Engineer: The target is the putative damage-inducible protein DinB from Bacillales.

Target sequence: MLSTDLLLREFTEEVKTTRRVLQCIPEEKLSWTPHPKSLSLGQLAYHVAVIPGELAMFLSELTREVPSVPFPEATSLSELLSALDRSEATATAQLSAWGEDDLMAEWKMVQGDQTIIAVPRIVMMRSILFNHWYHHRGQILVYLRLLDVPVPAVYGSSADENPF

Starting nanobody, numbered sequentially rather than by an antibody scheme: QVQLQESGGGLVQPGGSLRLSCAASGRISSSAVVSWFRQAPGKEREFVATALWSKDVAFYADSVQGRFTVSRDNAKNTVYLQMNSLKPEDTAVYYCAIDQLYKTIRLAHYWGQGTQVTVSS

Modelled complex:
């Protein structure tokens, strides 16, 4: 049995963790990248800030065209935190609106007249919203380590942060 | 291409009421989200309320729950914030915001200029 209340509770706690991670980001390193094929820190961090709001809104319509996915680069910590605030508000509104029938409704992504994906909305929410968000948030911690920035504890201690 | 204009702020006594308006120009998507934020002097901007544009669903910060109500007049492209039982700690500049998808998966973020609310005796 799916609980929309449990999803909203998960989101609420995880946004606090994400805020703590974004607050560790050194502004002067936002253009840095670990490799030419990788996102810059500013692109990755901005992406992590906006995933909840953007994907909640994207999934709110039952059928979507395959989207263009640009990766804008944040240029300040203030920009990242403001984006997270608006993303949190947007995702909260949308998650609050869904009941069990909405989560189980078939969601489609199409390209022209071709269906690319057709699955229950909850499958997409778990994959491209929640799991995707945590995946990229984890990458930020590796970027911070590579930049010699203290790494916050997320789901347990880091070498730099002891919960005591 | 959305422009937002807040109005309705002013000076009010504790316990009083105000209604803020946020008029939008341009096209508002049916999947858009409207929000209110506020910023008191020397403090960071804080969330007040959020609502779906096309459905009667709203969510409020704990500090305003039961006192503030968001409403919309979709025909006039206008969002309202009804503020009742106002307290001195509600003193702030209030901003409306609209977020919507525009041509990409990225949200287009639109802010108003803000309107001052002052609650004092």
């Amino acid at each position: 049995m799916l609980s929309t209340d449990l999803l909203l509770r998960e989101f609420t706690e995880e946004v606090k963790t994400t805020r703590r991670v974004l607050q560790c980001i050194p502004e002067e390193k936002l253009s840095w990248t670990p490799h030419p094929k990788s996102l810059s820190l500013g692109q990755l961090a901005y992406h992590v800030a906006v995933i909840p709001g953007e994907l909640a809104m994207f999934l709110s319509e039952l059928t979507r065209e395959v989207p263009s996915v640009p990766f804008p680069e944040a240029t300040s910590l203030s920009e990242l935190l403001s984006a997270l605030d608006r993303s949190e508000a947007t995702a909260t509104a949308q998650l609050s609106a869904w009941g069990e029938d909405d989560l189980m409704a078939e969601w489609k992504m199409v390209q022209g007249d071709q269906t690319i994906i057709a699955v229950p909305r909850i499958v997409m929410m778990r994959s491209i919203l929640f799991n995707h968000w945590y995946h990229h948030r984890g990458q930020i911690l590796v970027y911070l380590r590579l930049l010699d920035v203290p790494v916050p504890a997320v789901y347990g201690s880091s070498a730099d942060e002891n919960p005591f | 291409q959305v422009q937002l204009q807040e109005s309705g702020g002013g000076l009010v006594q504790p316990g009083g009421s105000l209604r803020l308006s946020c008029a939008a120009s341009g096209r508002i998507s049916s999947s858009a989200v409207v929000s209110w934020f506020r910023q008191a002097p020397g403090k960071e901007r804080e969330f007040v309320a959020t609502a779906l544009w096309s459905k009667d669903v709203a969510f409020y910060a704990d500090s305003v729950q039961g006192r503030f109500t968001v409403s919309r007049d979709n025909a006039k492209n206008t969002v309202y914030l009804q503020m009742n039982s106002l307290k001195p700690e509600d003193t702030a500049v209030y901003y409306c915001a609209i977020d919507q998808l525009y041509k990409t998966i990225r949200l287009a973020h639109y802010w108003g200029q803000g309107t001052q609310v002052t609650v004092s005796s």

Analyst: Every structure and binding outcome here is a computational prediction, not a measurement.

Engineer: The binder's S31, in CDR1, rests against target E61, and its L52, in CDR2, against target A93. Would S31T with L52P raise or lower binding relative to the start?

Analyst: Lower it, the predictions say. No reliable pose emerges. Proline may distort CDR2, but the two mutations' effects can't be separated.

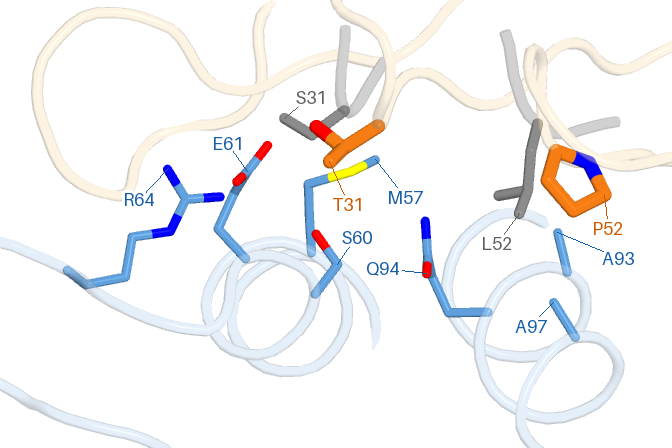
S31T and L52P with target E61 and A93, showing old side chains in gray, new ones in orange and target residues in blue. Only one of the repeated predictions is pictured each time, with dashes for its possible hydrogen bonds; only those that persist from model to model count as bonds in the text.

Engineer: In CDR3, the backbone of binder I98 hydrogen-bonds to target R86. Would I98T outcompete the starting design?

Analyst: No, it is predicted to lose badly, with no dependable placement. Threonine keeps the backbone, so that contact doesn't explain the loss. Perhaps isoleucine supports the loop's base.

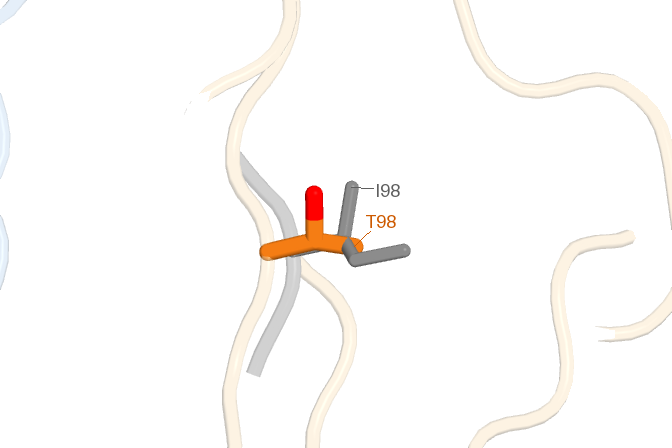
I98T, with no target residue near enough to draw.

Engineer: Binder S31 touches target E61, while binder D99 forms a salt bridge with target R86 and a hydrogen bond with T90. Does binding get worse or better with S31G plus D99G?

Analyst: Far worse, as modelled, and the pose is uncertain. Losing the charge pair is a plausible cause, though either glycine could also loosen its loop.

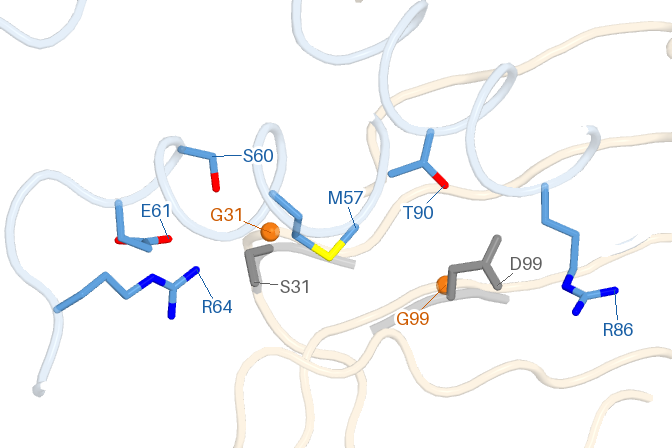
S31G and D99G with target E61, R86 and T90.

Engineer: Binder I105, in CDR3, nestles among target L55, F58, P67 and V69, with a backbone hydrogen bond to S68. Does I105Y help or hurt?

Analyst: It hurts predicted binding. The new contacts are unresolved, but tyrosine may be too bulky for this hydrophobic patch.

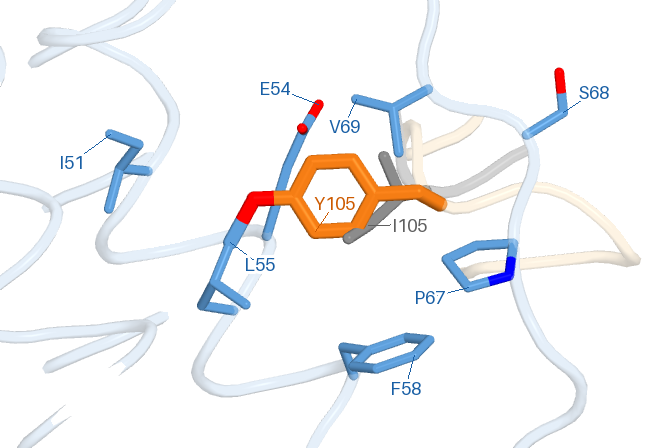
I105Y with target L55, F58, P67, S68 and V69.

Engineer: Binder H109, in CDR3, lies against target R86 and hydrogen-bonds to it. Is the H109D design a weaker or stronger partner?

Analyst: Weaker in the prediction, without a trustworthy pose. An acid might seem suited to arginine, but the histidine ring's shape and reach may matter more.

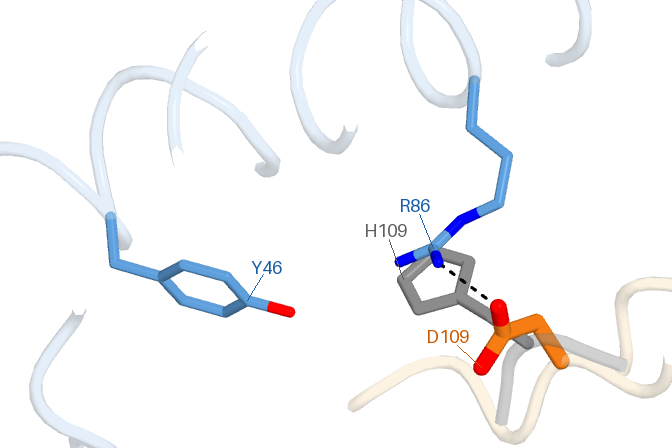
H109D with target Y46 and R86.

Engineer: In the binder's CDR1, S30 hydrogen-bonds to target E61 and S35 grazes target A89. True or false: S30R with S35G costs binding.

Analyst: True, the computed loss is large, and no clear pose remains. Arginine might fit poorly despite its complementary charge, or glycine might destabilize the fold.

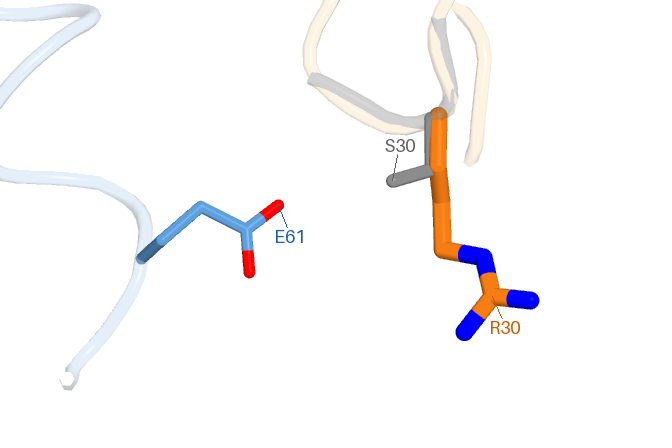
S30R, laid onto the earlier design's pose, with target E61.

Engineer: Binder T104, in CDR3, sits against S68 and P70 in a target loop. Would T104L raise or lower binding?

Analyst: It is expected to lower it sharply. The complex is poorly defined, so I can only infer that this spot prefers a small or polar side chain.

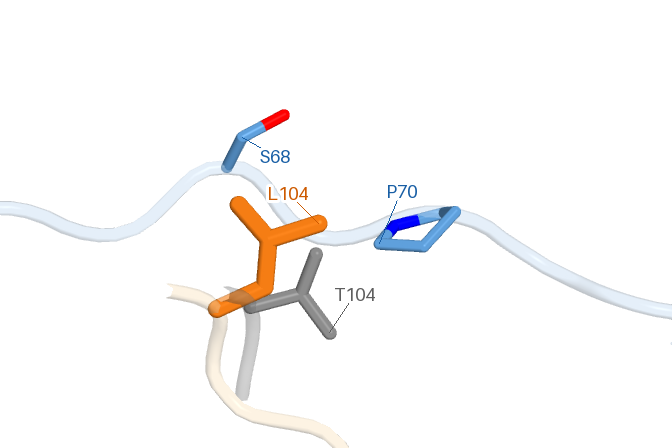
T104L with target S68 and P70.

Engineer: Binder L52 contacts A93 on a target helix. Would L52R outcompete the starting design?

Analyst: No, it is predicted to fall far behind, with no settled pose. A long, charged side chain probably suits alanine's nonpolar surface poorly. The earlier design containing L52P also fits a preference for leucine.

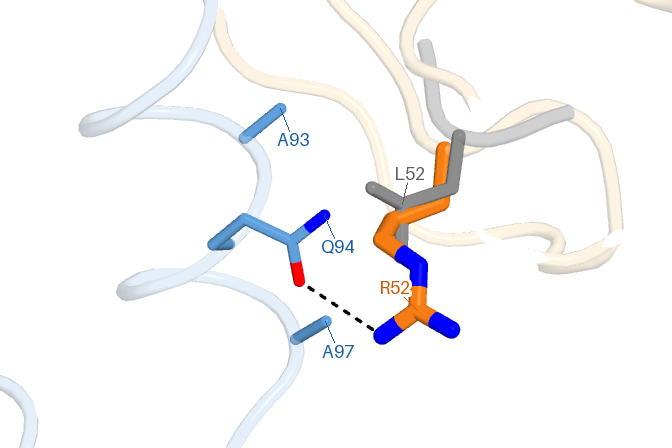
L52R with target A93, Q94 and A97.

Engineer: Binder A32, in CDR1, only brushes target M57. Does binding get worse or better with A32I?

Analyst: Neither, by prediction, so it isn't kept. Isoleucine still only brushes M57. Binder S31 gains a hydrogen bond to target R64, while binder T50 and D99 lose theirs to target A89 and T90, so the changes may offset each other.

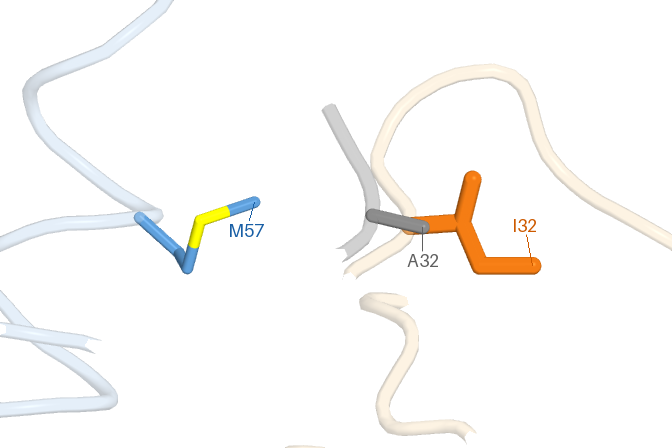
A32I with target M57.

Engineer: S31F replaces the binder serine lying against target E61. Is that design a weaker or stronger partner?

Analyst: Much weaker, as computed, and it can't be placed reliably. A large ring may crowd the glutamate. Both earlier designs that changed S31 also fall behind, though only this one isolates the position.

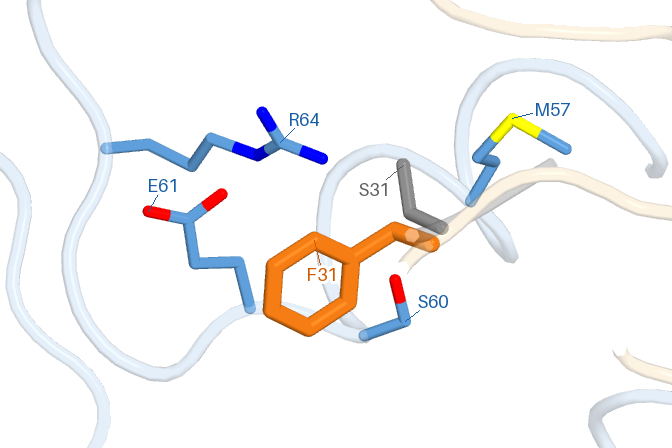
S31F with target M57, S60, E61 and R64.

Engineer: Binder L107, in CDR3, covers target G53, E54 and M57, and its backbone hydrogen-bonds to E54. True or false: L107Y costs binding.

Analyst: False; predicted binding stays about level, and the start remains the best design so far. Tyrosine keeps those contacts and adds hydrogen bonds to the backbone of G53 and E54. Binder F37 and T50 lose contacts, possibly cancelling the gain.

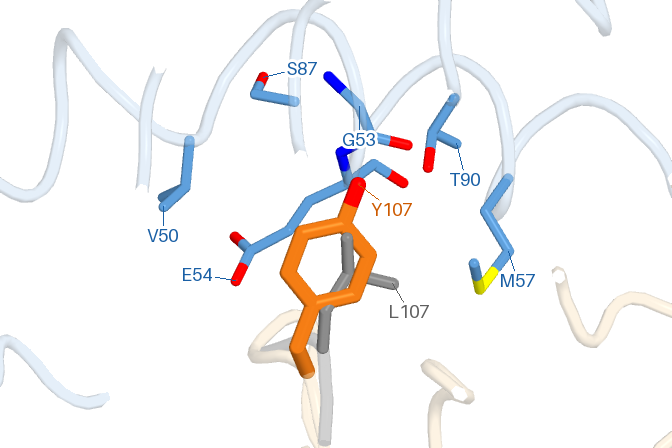
L107Y with target G53, E54 and M57.

Engineer: Binder R106, in CDR3, forms a salt bridge with target E54, hydrogen-bonds to H47 and the P70 backbone, and lies against E54, P70 and P72. Would R106T raise or lower binding?

Analyst: Raise it, the predictions say, so R106T is carried forward. Threonine hardly reaches E54 and P70, and binder T104 loses its contact with P70. The contacts don't explain the gain; perhaps burying and ordering the arginine costs more than its bonds return.

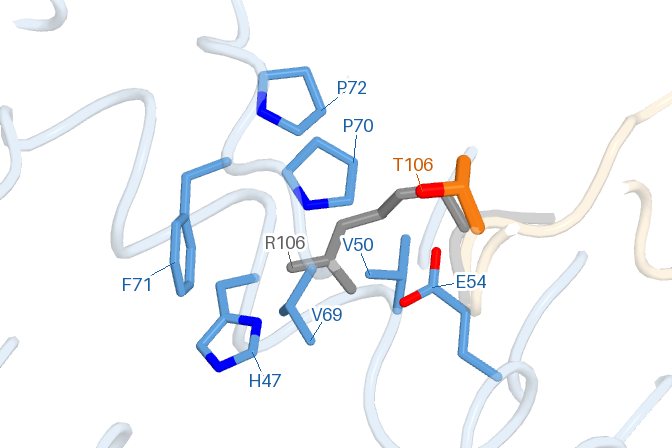
R106T with target H47, E54, P70 and P72.

Engineer: In CDR2, binder T50 touches target A89 and A93 and hydrogen-bonds to the A89 backbone, while binder F59 leans on target T92. Would adding T50L and F59A outcompete the best design so far?

Analyst: No, it is expected to lose heavily, and its pose is doubtful. Leucine's side chain can't make that hydrogen bond, and alanine lacks the ring's packing surface. Either could be responsible.

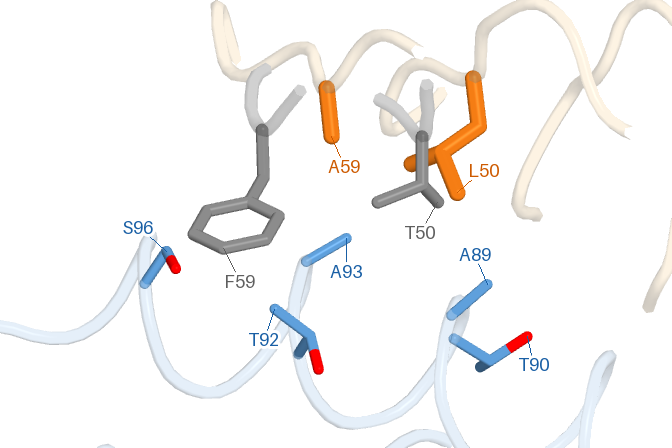
T50L and F59A with target A89, T92 and A93.

Engineer: Binder Y110, in CDR3, makes only glancing contact with target R86. Does Y110H help or hurt?

Analyst: It hurts modelled binding greatly, leaving no convincing pose. So slight a contact doesn't account for that. Tyrosine may instead brace CDR3.

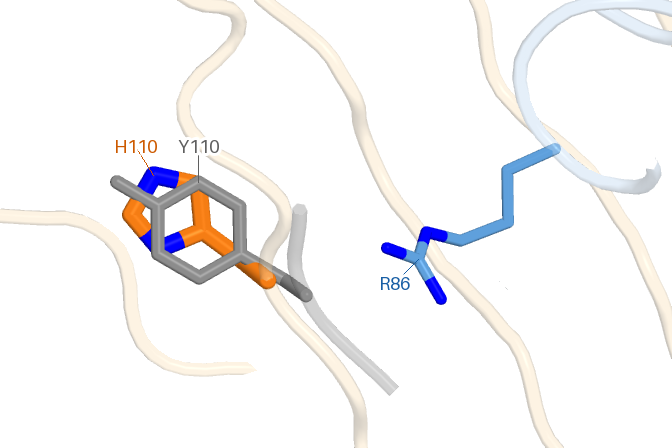
Y110H with target R86.

Engineer: Binder D99 pairs with the charge of target R86 and hydrogen-bonds to T90. Does D99E make the R106T design a weaker or stronger partner?

Analyst: Stronger, by prediction, and it is kept. Glutamate retains the salt bridge and adds packing against R86, although the T90 bond is absent and binder L107 loses its backbone bond to target E54. The extra methylene may place the charge more comfortably.

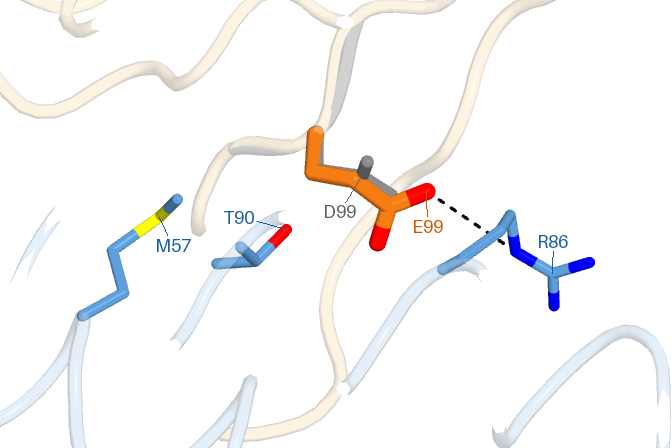
D99E with target M57, R86 and T90.

Engineer: In CDR3, binder L101 now touches target M57, and binder I105 touches target L55, F58, P67 and V69. True or false: adding L101P and I105P costs binding.

Analyst: False; predicted binding improves, and both are kept. P101 still meets M57, P105 retains only V69, and binder T104 gains contacts with target F58 and R64. The prolines may stiffen the loop in a useful shape, without tyrosine's bulk at 105, but neither can be credited alone.

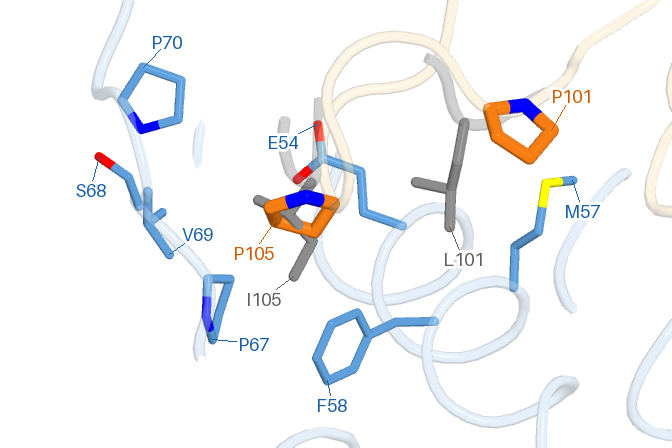
L101P and I105P with target M57, F58, P67 and V69.

Engineer: Binder V57, in CDR2, rests on target S96 and A97, and binder H109 still touches and hydrogen-bonds to target R86. Would V57L with H109W raise or lower binding relative to the best design so far?

Analyst: Lower it greatly, as modelled, so neither is kept. The pose is unreliable, but either larger side chain might crowd the helix. Together with H109D, this is consistent with a preference for histidine.

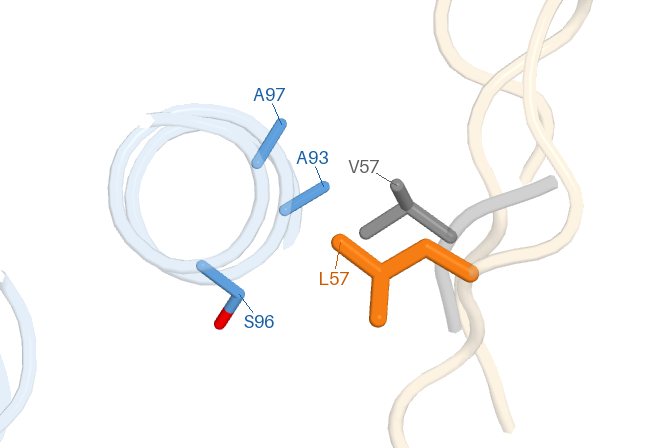
V57L with target A93, S96 and A97.

Engineer: Which design is best overall?

Analyst: The one carrying D99E, L101P, I105P and R106T. It is predicted to bind far better than the start, with a confidently modelled interface.

Its sequence: QVQLQESGGGLVQPGGSLRLSCAASGRISSSAVVSWFRQAPGKEREFVATALWSKDVAFYADSVQGRFTVSRDNAKNTVYLQMNSLKPEDTAVYYCAIEQPYKTPTLAHYWGQGTQVTVSS

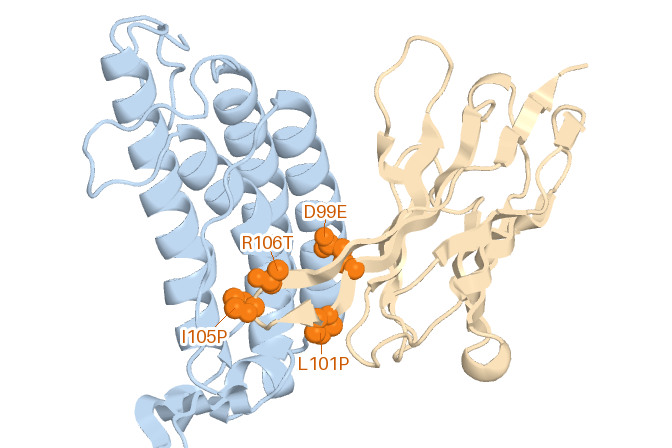
The final complex, with the target in pale blue, the binder in pale orange and side chains that differ from the start as orange spheres.

Engineer: What does this target want from a binder?

Analyst: The predictions favor surrounding target R86 with an acid at binder position 99, preferably glutamate, and the rings of H109 and W111. Nearby, binder framework residue R45 forms a salt bridge with target D85. The target's helical face from A89 to A97 takes mostly nonpolar partners, binder V33, F37, F47, L52, V57 and F59, with T50 supplying a hydrogen bond. Several of these are never varied alone, so their importance is inferred from contacts.

Elsewhere, the predictions favor small polar residues: binder S31 beside target E61, and binder T104 against target F58 and R64. They also favor the binder's proline pair at 101 and 105, meeting target M57 and V69, and threonine over arginine at 106. Binder position 107 accepts leucine or tyrosine.

They argue against bulky replacements at binder 31, 104 and 105, arginine at 52 and aspartate at 109. Binder I98 and Y110 are best left alone, even though their side chains have little contact with the target.